The surface that this antibody Fv covered on its target, the YfbM protein from Betaproteobacteria, was made mostly of loops, with smaller contributions from helices and strands. It combined aromatic and methionine side chains with exposed backbone and a stretch rich in acidic residues.

Target sequence: MSMIGNFLAVPQEELSALFDTPENIGSTLYEKHSDNVVDLDKAWHAIHFVLTGEQYGGAPPLANAVFGEAPIGEEDVGYGPALGTQAESVKQIAEAICAIEENDFRKRIDIPALSEAEIYPSIWDEGPEAADYITDYFKELQSFYKDAAQNNMAVITFIN

Starting Fv sequence: VH: QVQLVQSGAEVKKPGSSVKVSCKASGYDFTKYNMHWVRQAPGQGLEWIGVIAIKRGMTAYNQKFKGRATITADKSTSTAYMELSSLRSEDTAVYYCARQGTYTGGPPGALDVWGQGTLVTVSS VL: QIQLTQSPSSLSASVGDRVTITCSASSSVKPMYWYQQKPGKAPKAWIYKTSNLASGVPSRFSGSGSGTDYTLTISSLQPEDFATYYCQQNSDFIFTFGGGTKVEIK

In silico complex, binder last:
């Protein structure tokens, strides 16, 4: 079973419309914008844990970087509903996430802690390559938020 | 004291749906995953699915995908499991169970269980 | 999709016997969990993360294993240990239970 973390930048007005009419979320993600989705593969849960120290919680703005701020309706788009993050919050996330140097992020990775906290996927302790994998996708997430913030975009996050 | 209290027994006809509730008390509802597990008479435990309540993330046993829907209402600290298109083989006791964490209960284990809800499906 | 096979499905034993229950996974898993269930009751967490006893579980119980093969052992069976024991694994949020092992009075 594979669970992929996905990120899509949209205009704020489009996110607002989706909160008003959440039944459009499936076609938005899988039809209208399917070619614009960026993914972190299976690294999303580990990145969240490194940023916050928690499986699902933590303090904003970083706690909302991987999962998003608020659910867009109740429709299951893979592994639950998609979540949206307002453009104003995206700027706060981008500032916080881009302030973290790559080497500092990498040093925060504690492989035993990932396994003990049951962070998906349950293979983190199987080799030395895990830290590089997590760090490489963290850099992609930084680039995603930097670009989204520069373009005044909102973000939709979902797991499929 | 940590407690999960489920809704009462139900008798249903084939083809209908059932929604079982599970009210949590004595702990921070959003910090723990909630699982649903069923047990047919004289049979073993069968996992249905899970909700990570904080973020609304769900996963299901493939056998139940498309028929089972797990939700949670944070304001009432209540989890729900709805099973549609019921058949006689869906007759079972349905349990909710909390998954322990580093800071509350045995990590990863289903450490607190509801009392169970008998759902009987008969024509 | 990982399957767990418990062995034996049932056993008869006397008070004082050493009892070993095995759980075999269709592919490598880590860790393993165990539950005790008595008739008419919800299961109780018994052993978590392969070898750790849940609160209140007597020290005569132990868990061990790795890869595909895991065991629950009772060093000296007591009257209150007659129950059904289930192994359980969770791989990537997907839980699987073994079929159970019923421990009965001889």
């Amino acid at each position: 079973m594979s669970m992929i973390g996905n990120f899509l930048a949209v205009p704020q007005e489009e996110l607002s419309a989706l909160f008003d009419t959440p039944e459009n979320i499936g076609s938005t993600l899988y039809e209208k914008h399917s070619d614009n989705v960026v993914d972190l593969d299976k690294a999303w849960h580990a990145i969240h844990f490194v940023l916050t120290g928690e499986q699902y919680g933590g303090a904003p703005p970083l706690a909302n970087a991987v999962f998003g701020e608020a659910p867009i309706g109740e429709e299951d788009v893979g592994y639950g509903p998609a979540l949206g993050t307002q453009a104003e919050s995206v700027k706060q996330i981008a500032e916080a996430i881009c302030a973290i140097e790559e080497n500092d992020f990498r040093k925060r990775i504690d492989i035993p802690a990932l396994s003990e906290a049951e962070i998906y996927p349950s293979i983190w302790d199987e080799g030395p390559e895990a830290a590089d994998y997590i760090t490489d996708y963290f850099k992609e997430l930084q680039s995603f938020y930097k670009d989204a913030a520069q373009n005044n975009m909102a973000v939709i996050t979902f797991i499929n | 004291q940590v407690q999960l209290v489920q809704s009462g027994a139900e008798v249903k006809k084939p083809g209908s749906s059932v929604k079982v509730s599970c009210k949590a008390s004595g702990y921070d509802f959003t910090k723990y995953n909630m699982h649903w597990v069923r047990q047919a008479p004289g049979q073993g435990l069968e996992w249905i699915g899970v909700i990570a309540i904080k973020r609304g993330m769900t996963a299901y046993n493939q056998k139940f995908k498309g028929r089972a829907t797990i939700t949670a209402d944070k304001s009432t600290s209540t989890a729900y499991m709805e099973l549609s298109s019921l058949r006689s083989e869906d007759t079972a006791v349905y349990y909710c169970a909390r998954q322990g964490t580093y800071t509350g209960g045995p990590p990863g284990a289903l450490d607190v269980w509801g009392q169970g809800t008998l759902v009987t499906v008969s024509s | 999709q990982i399957q767990l096979t418990q062995s034996p499905s049932s056993l008869s034993a006397s008070v004082g016997d050493r009892v070993t229950i095995t759980c075999s996974a269709s592919s490598s898993v880590k860790p393993m969990y165990w539950y005790q269930q008595k008739p008419g009751k919800a299961p109780k967490a018994w052993i978590y993360k392969t070898s750790n006893l849940a609160s209140g579980v007597p020290s005569r119980f132990s868990g061990s294993g790795s890869g595909t093969d895991y065991t629950l052992t009772i060093s000296s069976l007591q009257p209150e240990d007659f129950a059904t024991y289930y192994c359980q694994q969770n791989s990537d949020f997907i839980f699987t239970f073994g079929g159970g092992t019923k421990v009965e009075i001889k």

All structures here were computed, and every verdict on binding was a prediction drawn from the modeled interface, with nothing measured. Binder residues are marked HC (heavy chain) or LC (light chain), and unmarked residues belong to the target. Numbering runs sequentially along each chain and follows no antibody scheme. Each mutant was compared with the parent sequence, meaning the best design up to that point.

Predicted affinity for the HC R55L mutant, in CDR-H2, fell sharply. The arginine had packed against target Y56 and F67 while hydrogen bonding to N64 and to the backbone of Y56, A63 and G68. A leucine side chain cannot make such bonds, but the mutant could not be placed reliably on the target, so the cause of the loss remained uncertain.

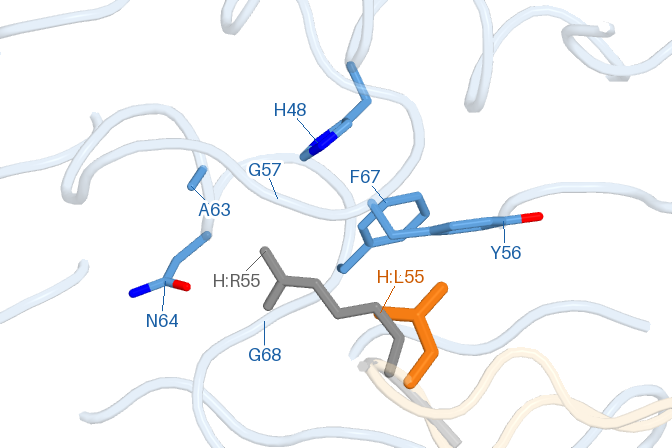
Close-up of HC R55L, with the old side chain in gray, the new one in orange, and target residues including Y56, N64 and F67 in blue. In every panel, a dashed line is a polar contact in that particular model; the description keeps to bonds found in a majority of the models.

Our model estimated that HC R55T greatly diminished binding. Threonine can form hydrogen bonds, but it is much shorter than arginine and could have brought a hydroxyl close to the rings of Y56 and F67. Again, no trustworthy structure emerged against which to check this idea.

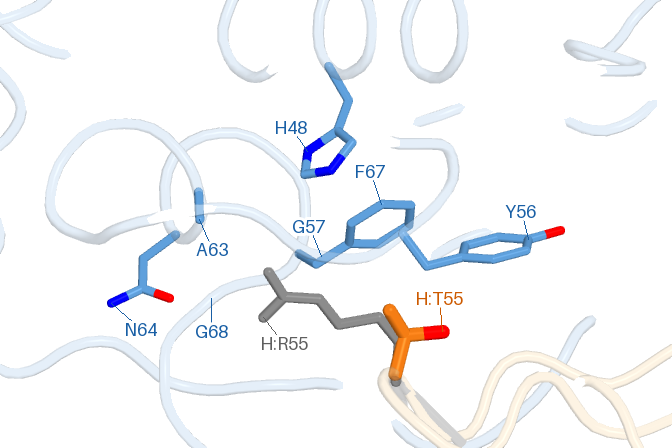
HC R55T beside target Y56, A63, N64 and F67.

The next mutant carried LC F93L, in CDR-L3, and predicted binding was essentially unaffected. Phenylalanine had rested against M3, Y56 and Y120, whereas leucine reached only M3. This suggested that the aromatic ring was dispensable and that an aliphatic side chain could serve in its place.

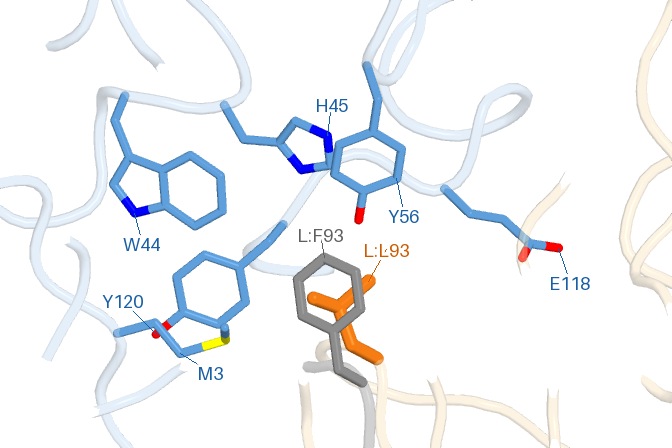
LC F93L among target M3, Y56 and Y120.

Incorporating HC N33F, in CDR-H1, was predicted to reduce affinity severely. The asparagine had only grazed Y56, and the mutant had no dependable binding pose. A light contact need not mean spare room, and the bulky ring may have crowded Y56 or the neighboring binder loops.

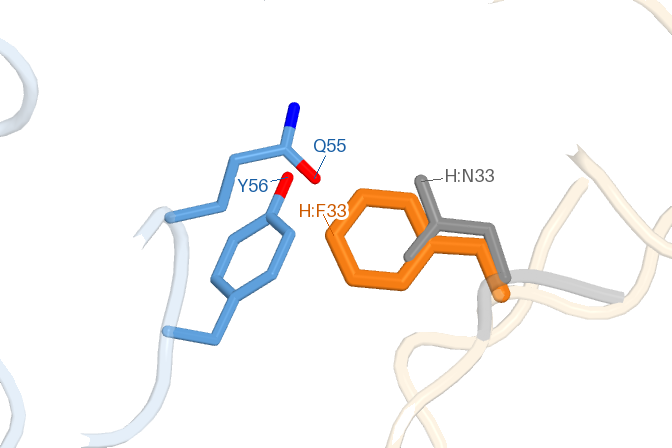
HC N33F laid onto the pose of the parent sequence, near target Q55 and Y56.

Introduced into the parent sequence, LC P31Y produced a gain in modeled binding. Proline at this CDR-L1 position had made no lasting contact with the target, while tyrosine brushed the helical residues S115 and E116. Its longer reach may have helped, as may freeing the loop from proline's constraint, though such faint contacts did not settle the matter. The substitution was carried forward.

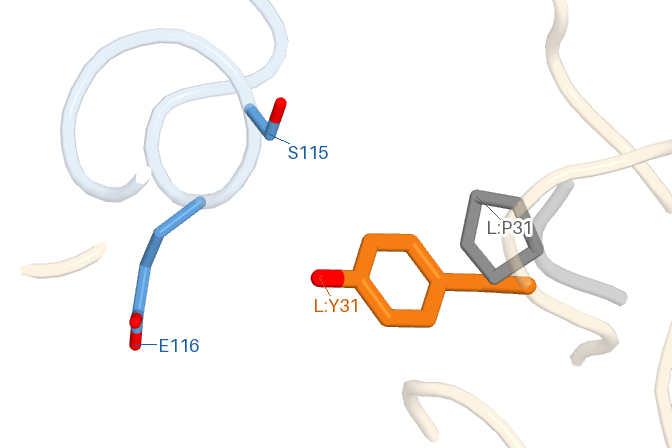
LC P31Y with target S115 and E116.

LC K49H, in CDR-L2, left predicted binding about level with the new parent sequence. Lysine's hydrogen bond to the backbone of E116 gave way to one from histidine to E118, and LC F93 lost its packing against Y120. One polar contact plausibly made up for the other. The parent sequence kept its lysine.

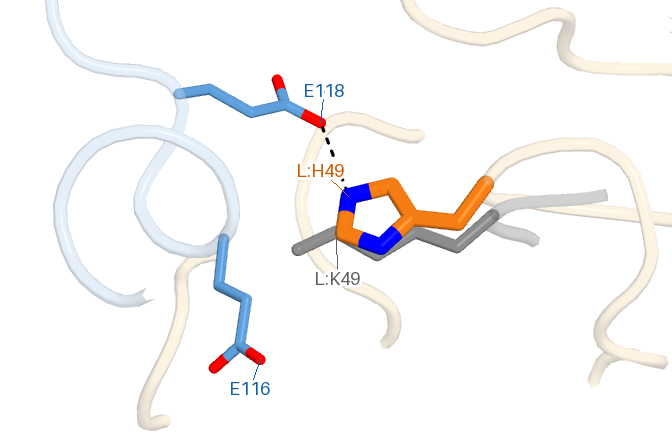
LC K49H with target E116 and E118.

Predicted affinity for the LC K30N mutant dropped steeply. The CDR-L1 lysine had formed a salt bridge with D125, whereas asparagine merely skimmed S122 and D125. Farther away, HC T58 lost its hydrogen bond to the G80 backbone, and LC F93 came away from Y56 and Y120. The penalty may therefore have reflected a wider shift of the interface and could not be assigned to the salt bridge alone.

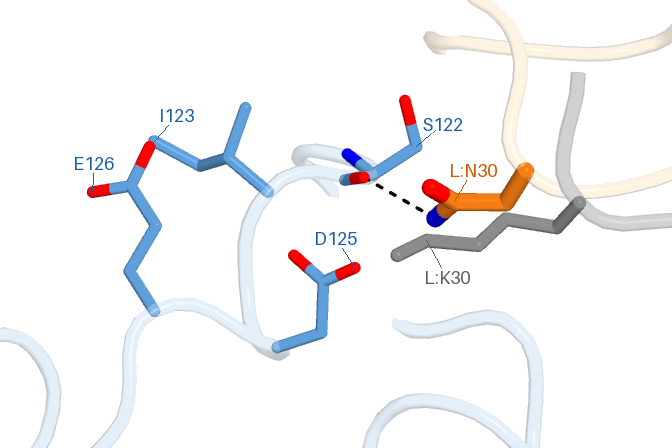
LC K30N near target S122, I123, D125 and E126.

By the model's estimate, HC R55S weakened binding drastically. Serine offers little surface to replace arginine's packing against Y56 and F67, and it lacks the reach for the same hydrogen bonds. This explanation remained an inference, since the mutant did not settle into a convincing pose.

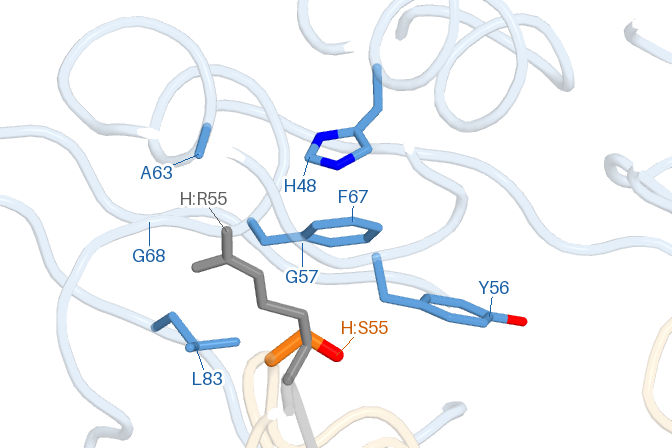
HC R55S amid target Y56, A63, F67 and G68.

With HC R55V, computed binding to the target was enhanced. Valine kept the packing against Y56 and F67 while giving up all of arginine's hydrogen bonds, and LC F93 lost contact with Y120. Those bonds were evidently not essential in the model. A compact, nonpolar side chain may suit this aromatic patch, with leucine the wrong shape, serine too small and polar, and threonine placing a hydroxyl where valine has a methyl group. Leucine and threonine had been tested without LC P31Y, however, so that comparison was imperfect. HC R55V joined LC P31Y in the parent sequence.

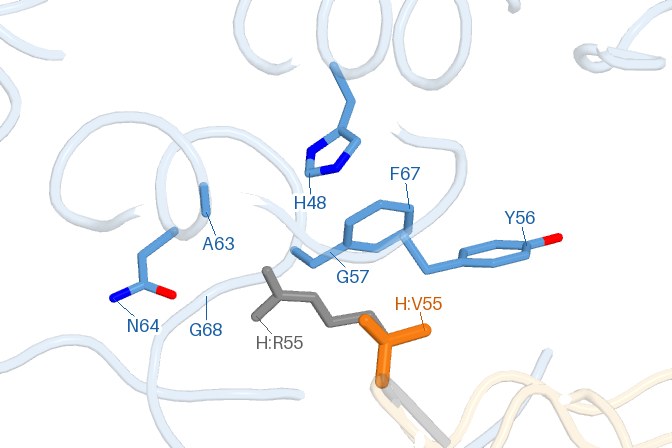
HC R55V beside target Y56, N64 and F67.

Incorporating LC D92T, in CDR-L3, reduced the expected affinity. Aspartate had packed against Y120 and P121 and hydrogen bonded to both the backbone and the side chain of S122. Threonine retained only the Y120 contact. Elsewhere, HC Y102 gained packing with target F49 and a hydrogen bond to the G53 backbone, and LC K49 moved against E118 as LC Y31 left it. These additions apparently did not offset the lost hold on the loop around S122.

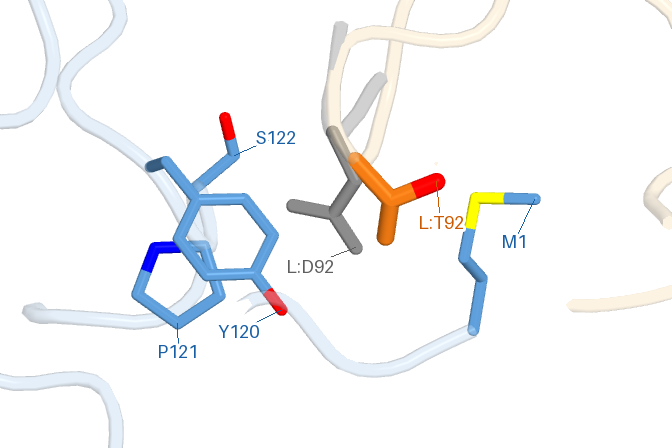
LC D92T with target M1, Y120, P121 and S122.

Placed in the parent sequence, LC F93I yielded a gain in predicted binding. By this stage the phenylalanine packed only against M3, while isoleucine reached both M3 and Y120. Leucine had contacted only M3 in an earlier background, so branching closer to the backbone may have directed isoleucine more usefully into this hydrophobic patch. LC F93I was carried forward alongside LC P31Y and HC R55V.

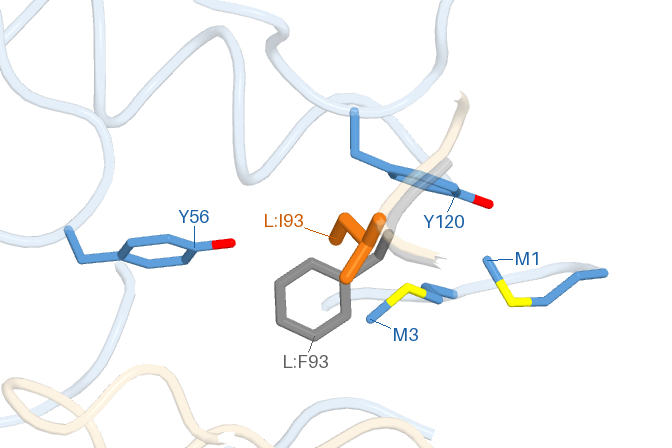
LC F93I among target M1, M3, Y56 and Y120.

HC T58G, in CDR-H2, brought modeled binding below that of the parent sequence. Glycine preserved the main-chain hydrogen bond with Y79, which needs no side chain, but lost threonine's bond to the backbone of G80. That loss, perhaps together with glycine's greater flexibility, was a likely cause.

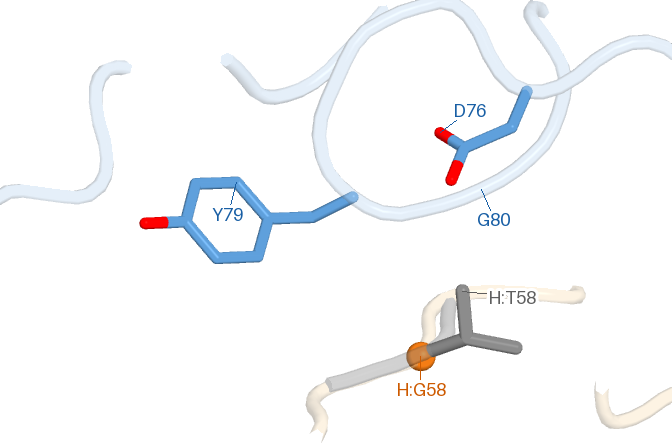
HC T58G next to target D76, Y79 and G80.

Predicted affinity for the LC D92K mutant went down by a wide margin. Lysine still lay against Y120 and P121, and HC A59 gained a contact with Y79, but the hydrogen bonds to S122 disappeared. Both replacements for this aspartate had lost those bonds, which pointed to their importance. Adding a positive charge close to LC K30 may have carried a further cost.

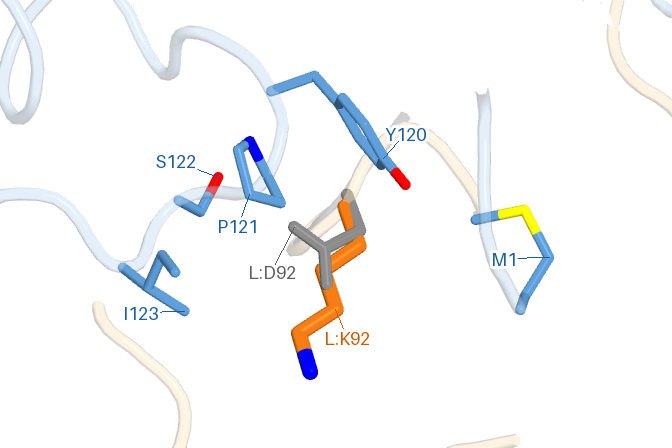
LC D92K near target Y120, P121, S122 and I123.

Our model estimated that LC N90K, in CDR-L3, diminished binding. Asparagine's hydrogen bond to E118 was replaced by a salt bridge and packing with the same residue. At the same time, LC Y31 lost its contact with E118 and LC I93 lost its contact with Y120. The longer side chain seemed to displace its neighbors, showing how an attractive charge pair can cost more than it adds.

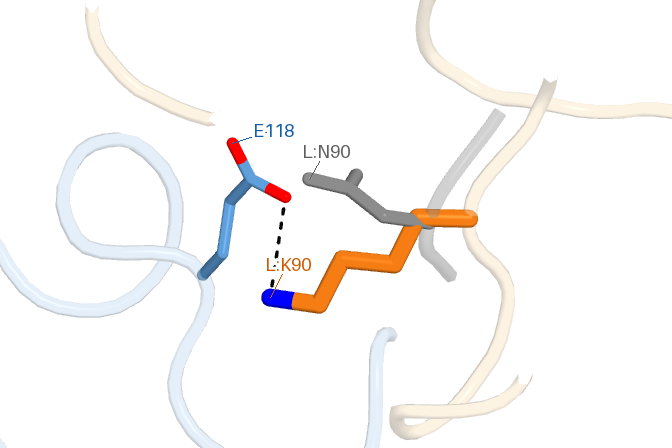
LC N90K with target E118.

Next came HC A52S, in CDR-H2, which lowered predicted binding. Alanine and serine both packed against Y56, so the contacts did not explain the difference. One possibility was that the hydroxyl had to shed water beside the ring without gaining a hydrogen bond in return.

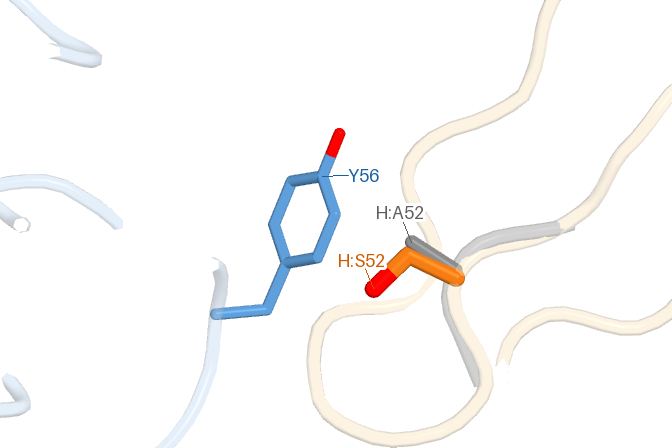
HC A52S with target Y56.

Incorporating LC K30I was predicted to leave affinity about the same. The salt bridge to D125 vanished, and isoleucine made only glancing contact with S122. Asparagine had also removed that bridge, in an earlier parent sequence, and had fared far worse. The charge pair thus appeared dispensable, and the local contacts did not reveal why the two replacements differed. The substitution was not adopted.

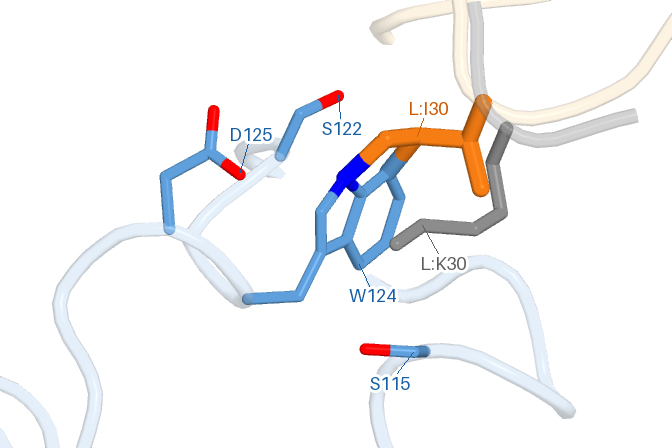
LC K30I near target S115, S122, W124 and D125.

The highest-ranked design of the series combined HC R55V, LC P31Y and LC F93I. It was predicted to bind far better than the starting Fv, and its interface was modeled with confidence.

Final Fv sequence: VH: QVQLVQSGAEVKKPGSSVKVSCKASGYDFTKYNMHWVRQAPGQGLEWIGVIAIKVGMTAYNQKFKGRATITADKSTSTAYMELSSLRSEDTAVYYCARQGTYTGGPPGALDVWGQGTLVTVSS VL: QIQLTQSPSSLSASVGDRVTITCSASSSVKYMYWYQQKPGKAPKAWIYKTSNLASGVPSRFSGSGSGTDYTLTISSLQPEDFATYYCQQNSDIIFTFGGGTKVEIK

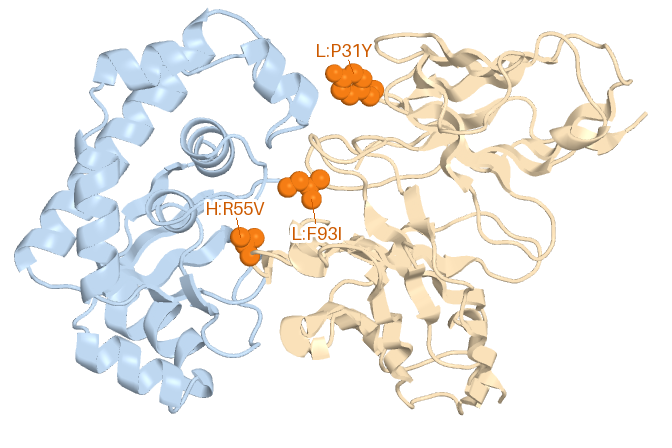
The whole final complex, with the target in pale blue, the binder in pale orange, and the side chains changed by HC R55V, LC P31Y and LC F93I as orange spheres.

Taken together, the predictions favored closely fitted side chains around target Y56. That ring was surrounded by HC N33, HC A52, HC K54, HC V55 and HC M57, with alanine preferred to serine at HC 52 and valine, which also met F67, the best residue tried at HC 55. HC M57 extended to M3, W44, Y79 and I159, though it was never varied. Nearby, the model preferred isoleucine at LC 93, between M3 and Y120.

The favored polar contacts came from short side chains: threonine at HC 58 for the G80 backbone, aspartate at LC 92 for S122, and asparagine at LC 90 for E118. Tyrosine was preferred to proline at LC 31 and lay against E118 in the final model. LC Y33, HC Y102 and LC I94 contacted E118, A117 and M1, respectively, but their contributions went untested. There was some latitude at LC 49, which accepted histidine, and at LC 30, which accepted isoleucine but not asparagine.

The predictions argued against a bulky ring at HC 33, leucine or small hydroxyl-bearing residues at HC 55, glycine at HC 58, and giving up the S122 hydrogen bonds at LC 92. They also disfavored lysine at LC 90 and LC 92 despite the acidic residues nearby, suggesting that shape and well-placed hydrogen bonds mattered more on this surface than added positive charge.